User: The target is a PepSY domain-containing protein from Actinomycetota.

Target sequence: MEVSKKRASQLVGLSERASELCAEINGWGYRVVQRDGEDFAVTMDYRSNRINVKIKDDEVTEVTVG

Starting nanobody, numbered sequentially along the chain: EVQLQESGGGLVQAGGSLRLSCAASGSISGFDAMGWYRQAPGKQREVVAVITRRGDPSYVDSVKGRFTISRDNAKNTVYLQMNSLKPEDTAVYYCNVEIRYSTRPSEWGKGTLVTVSS

A model of the two together, with the target as the first chain:
């Protein structure tokens, strides 16, 4: 299921757990690319069905598709 | 600790409607997300619908256009309006919540049985 950028942006401000649940129900892949300022090593591929989230203080601060 | 109690299940013919309620023992205004799940005999529990603290709903494809999740913060209750019910919707329905910073997952309740006859 391709990610809707509009719907994905609505996850900003939710906790990590809540955002993961929302991704699951929409059929999206989910990965954390940064938490509390620490970047994680991730693949350099692009997937239209996956969201990448940045987390700060158990809050989603950014959502991108890929 | 917030306790959740599901109600509103029953026996209904295909094409019928039911409204499920999930009453919380405390305030739901601070929950990050609230959801409805279902478990059919011999299957794993699956998410059906979720509503975020901002009121944004999401649904699995199999129920889109037929089910509507909503919440009433004043009554500390989440609802699932189920229309155009099909036999494959037969399951025990549960609600649950996601709480920011919680290290303890919410416990599942007893659920409410929905049986849809053909």
């Amino acid at each position: 299921m391709e990610v809707s950028k509009k719907r994905a942006s609505q996850l900003v401000g939710l906790s990590e757990r809540a955002s993961e649940l929302c991704a699951e129900i929409n059929g999206w892949g989910y990965r954390v690319v940064q938490r509390d300022g620490e970047d994680f090593a991730v693949t350099m591929d692009y997937r239209s069905n996956r969201i990448n989230v940045k987390i700060k203080d158990d809050e989603v601060t950014e959502v991108t598709v890929g | 600790e917030v306790q959740l109690q599901e109600s509103g299940g029953g026996l209904v013919q295909a094409g019928g409607s039911l409204r499920l309620s999930c009453a919380a023992s405390g305030s739901i205004s601070g929950f990050d997300a609230m959801g409805w799940y279902r478990q059919a005999p011999g299957k794993q529990r699956e998410v059906v619908a979720v509503i975020t603290r901002r009121g944004d709903p999401s649904y699995v494809d199999s129920v889109k256009g037929r089910f509507t999740i909503s919440r009433d913060n004043a009554k500390n209750t989440v609802y699932l309006q189920m229309n155009s019910l099909k036999p494959e919707d037969t399951a025990v329905y549960y609600c649950n919540v996601e709480i920011r910073y919680s290290t303890r997952p919410s416990e599942w309740g007893k659920g409410t049985l929905v049986t849809v006859s053909s």

All structures and outcomes here are computed predictions, not experimental measurements.

What does R100->G in the binder's CDR3 do?

Model: It is predicted to be deleterious, so the starting design remains the incumbent. The arginine forms a salt bridge with target E59 and hydrogen bonds to the backbone of target D57 and D58. Glycine has no side chain to offer this acidic loop, and the variant cannot be placed reliably on the target.

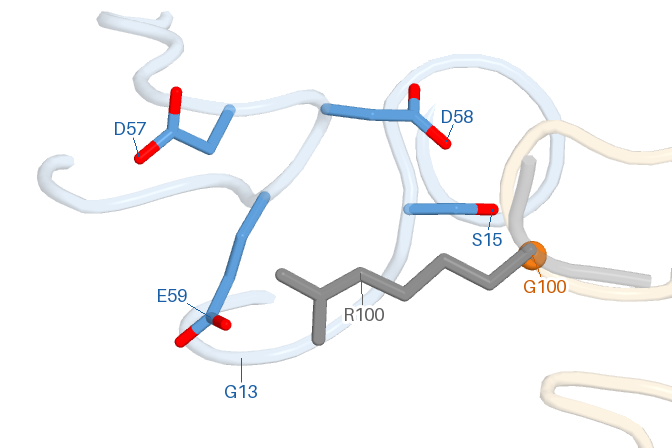
R100->G, with the old side chain in gray, the new residue in orange, and target residues including S15, D57, D58 and E59 in blue. In every panel, a dashed line is a polar contact in that particular model; a bond that most other predictions lack is treated as absent in the text.

User: What about E98->I, also in CDR3?

Model: This variant scores above the start and becomes the incumbent. Glutamate pairs with target R17 and lies against A18 and L21 on the same helix. Isoleucine gives up the salt bridge but rests against all of them, suggesting that a nonpolar fit here is worth more than the charge pair.

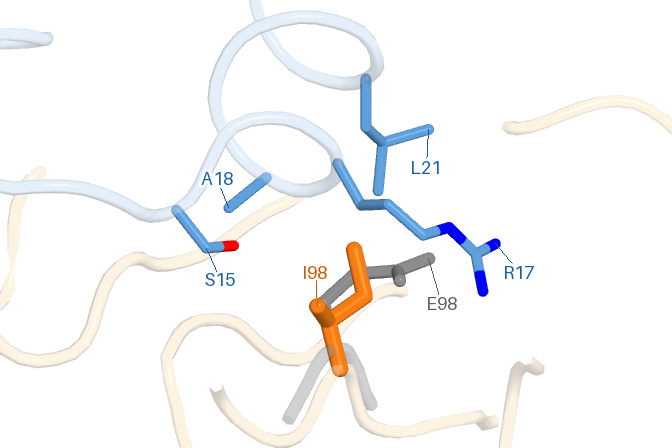
E98->I beside target R17, A18 and L21.

User: And I98->L at the same position?

Model: It comes out far behind in the prediction, and I98 stays. Leucine touches the same target residues, R17, A18 and L21, but binder V47 loses contact with target L21 and E24. Hydrophobicity alone seems insufficient: isoleucine branches closer to the backbone, which may seat the helix better.

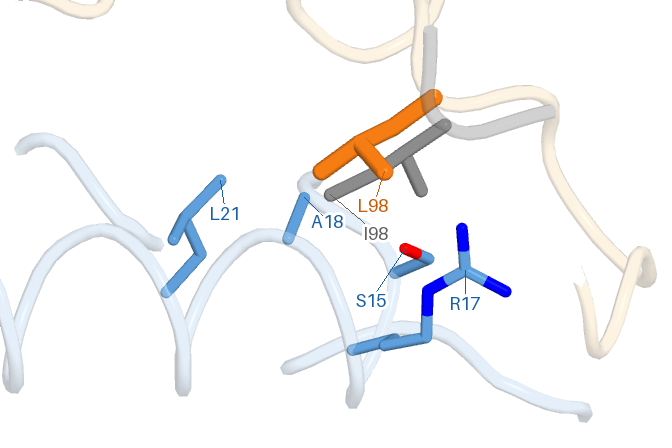
I98->L with target R17, A18 and L21.

User: How does R100->L fare?

Model: It scores far below the incumbent. The arginine lies against target S15 and pairs with E59, whereas the leucine variant has no dependable modelled pose. A shorter, uncharged side chain probably cannot anchor CDR3 to the acidic loop.

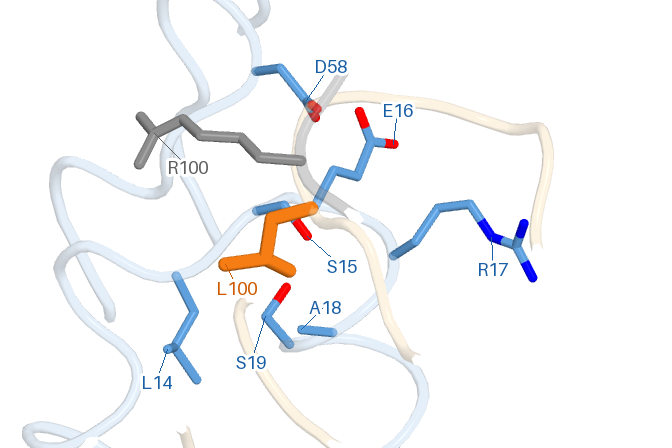
R100->L laid onto the earlier design's pose, near target S15, R17 and D58.

User: What happens with R100->A?

Model: The mutation is predicted to be strongly deleterious, so R100 is kept. Alanine only grazes target D58, and the contacts with target S15 and E59 disappear. As with glycine and leucine, the likely cost is the loss of arginine's reach and charge.

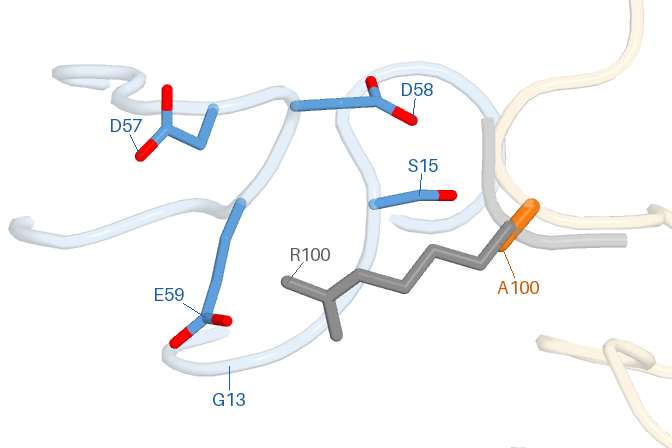
R100->A with target S15, D57, D58 and E59.

User: What does R54->F do in CDR2?

Model: It comes out ahead in the prediction and joins I98 in the incumbent. Arginine hydrogen bonds to the backbone of target Q10 and V12, while phenylalanine lies against target G13 and L14. An exposed glycine next to a leucine plausibly makes a good resting place for a flat, nonpolar ring.

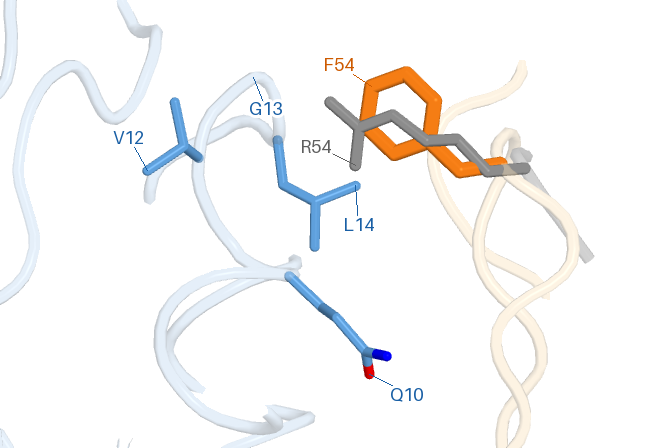
R54->F near target Q10, V12, G13 and L14.

User: How about R53->K/P57->T, both in CDR2?

Model: The pair is predicted to be beneficial, and both mutations are carried forward. Lysine keeps arginine's hydrogen bond to the backbone of target G13 and adds contact with L14. Threonine just brushes target R7, where proline has no steady partner. Elsewhere, binder R100 gains a hydrogen bond to the backbone of target D57. Neither mutation appears alone, so the credit cannot be divided.

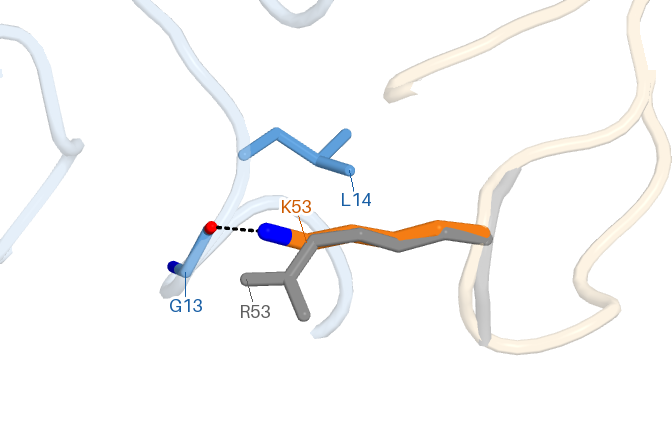
R53->K beside target G13 and L14.

User: What is the effect of S102->D in CDR3?

Model: It is predicted to be neutral, and serine stays. Serine scarcely reaches target R17, while aspartate hydrogen bonds to it through the binder's backbone. The new negative charge forms no salt bridge, which may be why it adds nothing evident.

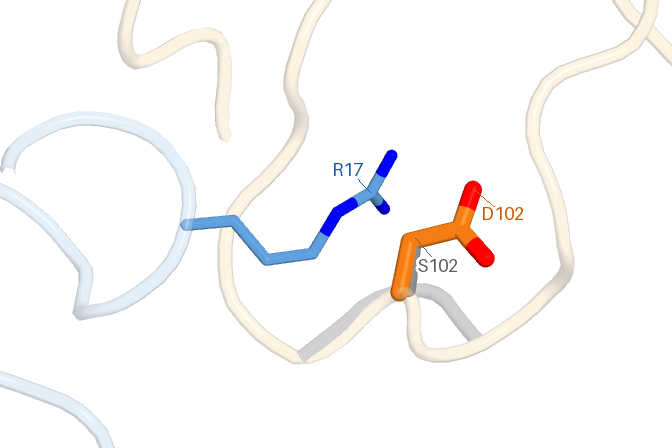
S102->D with target R17.

User: And R100->L on the present incumbent?

Model: It again scores far below. Here arginine has salt bridges with target D57 and E59, plus hydrogen bonds to that loop's backbone, while leucine holds no lasting contact. Binder Y101 also loses its hydrogen bonds to target D57 and D58, suggesting that R100 helps position its neighbour.

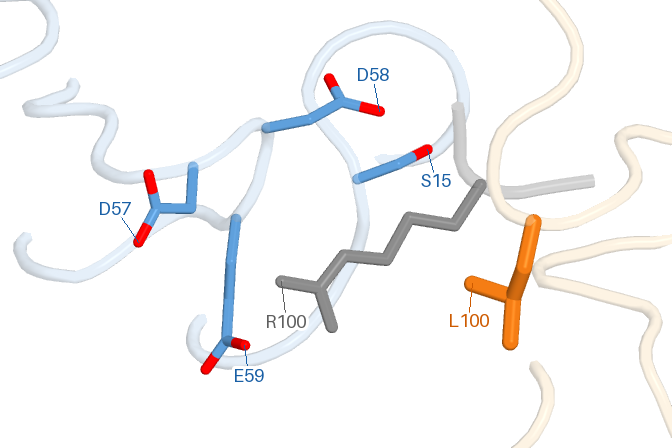
R100->L among target S15, D57, D58 and E59.

User: What about D32->G/V50->L, in CDR1 and the framework?

Model: Together they are predicted to be strongly deleterious. In the incumbent, D32 hydrogen bonds to target S15 and its backbone, and V50 sits against target L21 and I25. The variant yields no trustworthy pose, so its contacts are unknown, and either mutation or both could be responsible.

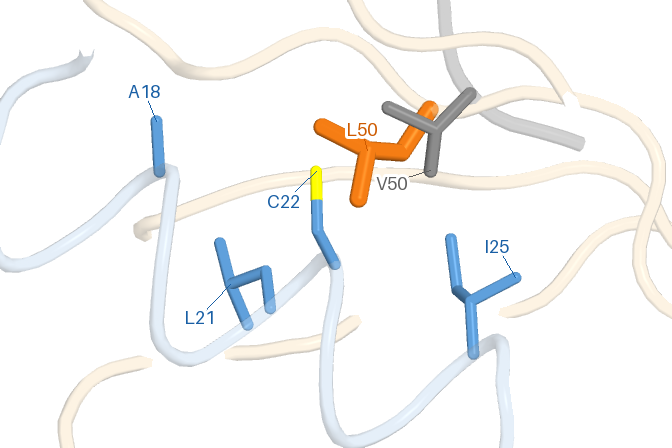
V50->L facing target A18, L21, C22 and I25.

User: How does V50->F do on its own?

Model: This variant falls far behind in the prediction. Valine touches target L21 and I25, whereas phenylalanine keeps L21 but trades I25 for C22. The ring may be too bulky for the space between the framework and the target helix.

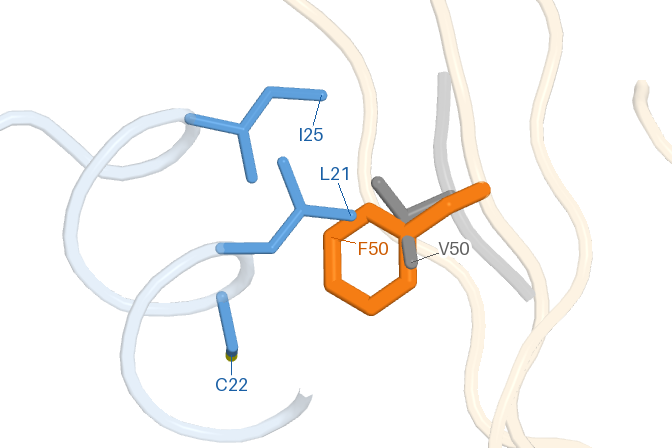
V50->F with target L21, C22 and I25.

User: And D32->Y on its own?

Model: It scores far below the incumbent. Aspartate nestles against target L14, S15 and A18, with hydrogen bonds to S15, but the tyrosine variant cannot be positioned with confidence. A large neutral ring probably cannot reproduce that polar fit just before the target helix.

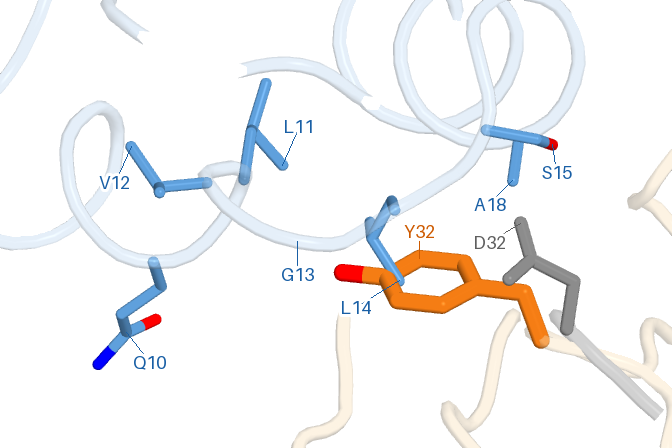
D32->Y laid onto the earlier design's pose, near target G13, L14, S15 and A18.

User: What does S58->F in CDR2 do?

Model: The prediction is neutral, so S58 remains. Serine hydrogen bonds to target R7 and touches I25. Phenylalanine spreads over target R7, Q10, L11, C22 and I25, but that hydrogen bond goes, and binder V50 loses contact with target I25. The gains and losses may cancel, so a broader footprint need not be an improvement.

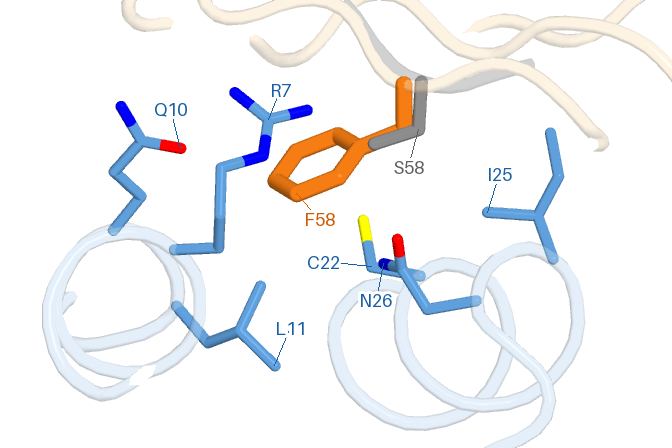
S58->F among target R7, Q10, L11, C22 and I25.

User: How does T52->Q/Y101->R, in CDR2 and CDR3, compare?

Model: It comes out far behind in the prediction. Glutamine keeps threonine's contact with target L14 and adds a hydrogen bond to the backbone of target Q10. The new arginine forms a salt bridge with target D57 but lacks tyrosine's contacts with D58. Meanwhile, binder R100 loses its own salt bridge to target D57, so the adjacent arginines may compete. The loss cannot be assigned to either mutation alone.

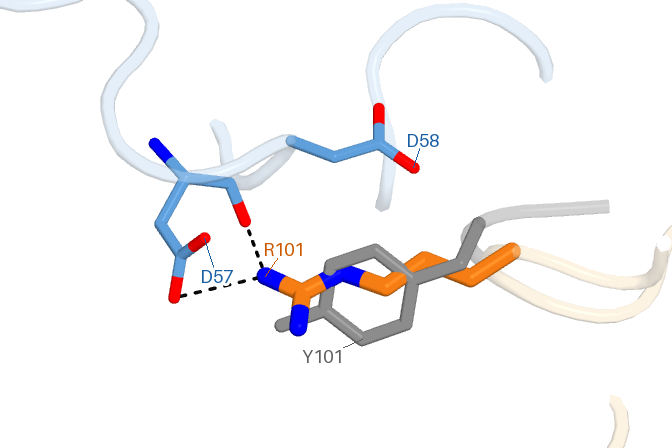
Y101->R beside target D57 and D58.

User: What about D56->T/S102->N, in the same two loops?

Model: The variant scores about level with the incumbent and is not kept. Threonine meets target Q10 more faintly than aspartate does, and asparagine, like serine, only skims target R17. Both positions appear peripheral.

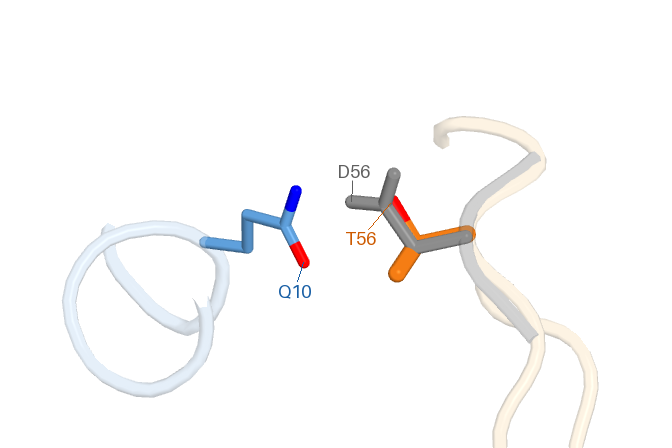
D56->T from the paired variant, with target Q10.

User: And D56->T alone?

Model: It too is predicted to be neutral, and D56 stays. Aspartate and threonine each lie against target Q10, which suggests that this contact does not depend on a negative charge.

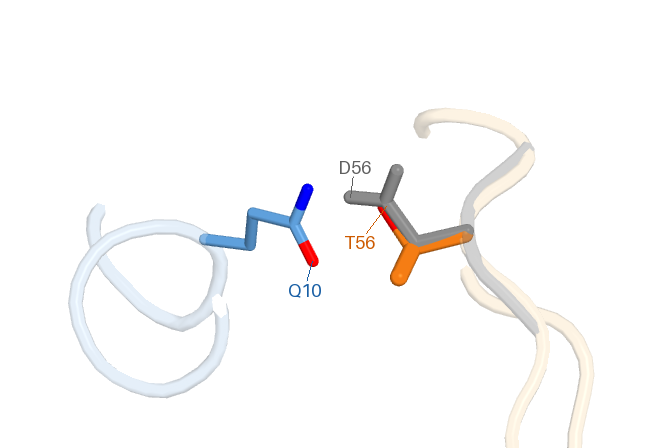
D56->T next to target Q10.

User: What happens with T52->Y?

Model: It scores below the incumbent. Tyrosine retains threonine's contact with target L14 and extends to C22, but binder V50 no longer touches target I25. The larger side chain may disturb the neighbouring fit against the helix.

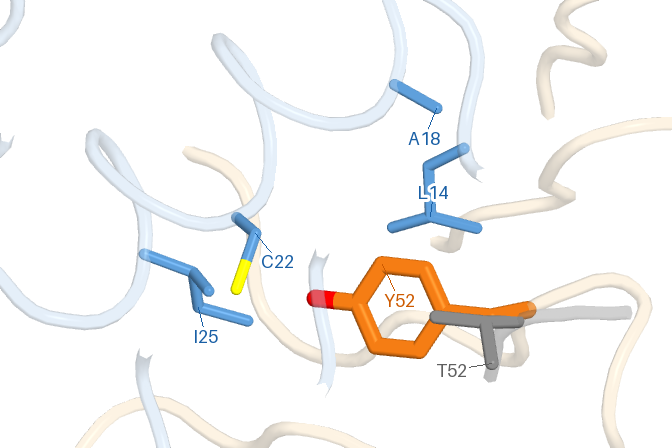
T52->Y with target L14, A18, C22 and I25.

User: How does D32->E fare?

Model: It is predicted to be beneficial, and the variant becomes the incumbent. Glutamate still touches target S15 and hydrogen bonds to its backbone, but gives up the bond to its side chain and the contacts with target L14 and A18. The backbone of binder R104 gains a hydrogen bond to target R17, while binder R100 loses its salt bridge with target D57. These mixed changes do not clearly explain the gain.

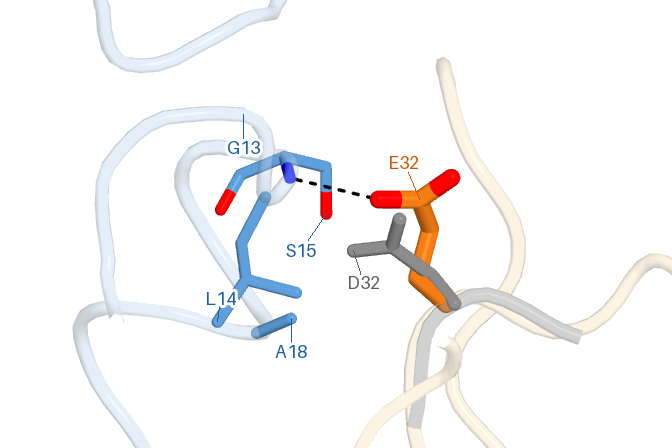
D32->E near target L14, S15 and A18.

User: Which design is best overall, and what does this target want from a binder?

Model: The best carries D32->E/R53->K/R54->F/P57->T/E98->I. It scores far above the start, and its interface is predicted with confidence.

Final sequence: EVQLQESGGGLVQAGGSLRLSCAASGSISGFEAMGWYRQAPGKQREVVAVITKFGDTSYVDSVKGRFTISRDNAKNTVYLQMNSLKPEDTAVYYCNVIIRYSTRPSEWGKGTLVTVSS

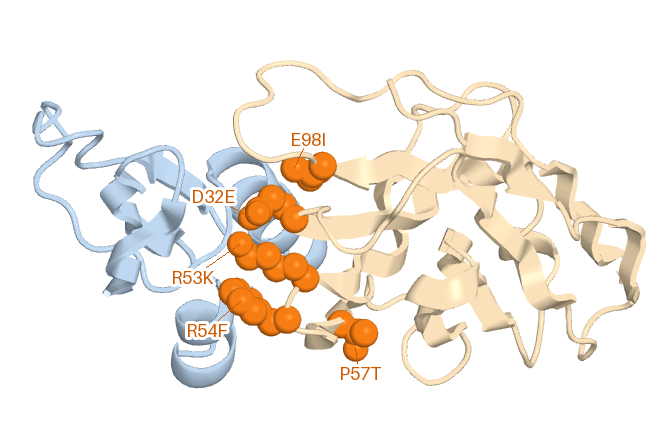
The whole final complex, with the target in pale blue, the binder in pale orange and the side chains that differ from the start as orange spheres.

Against the target helix bearing A18, L21 and I25, the predictions favor compact nonpolar side chains, as in binder V47, V50 and I98. Shape matters as well as hydrophobicity, since leucine at 98 and phenylalanine at 50 both fall far behind.

At the target's acidic loop, D57 to E59, they favor binder R100, with Y101 beside it. Glycine, alanine and leucine at 100 all score lower, pointing to a need for a long, positive side chain that donates hydrogen bonds.

Along the target loop from G13 to S15, they favor an acidic residue at binder position 32, preferably glutamate, and phenylalanine over arginine at 54. Binder K53 also lies here, though it is supported only together with T57. Tyrosine is best avoided at 32 and 52, as are the combinations D32->G/V50->L and T52->Q/Y101->R. The mutations tried at binder positions 56, 58 and 102 make little predicted difference, even when they add contacts.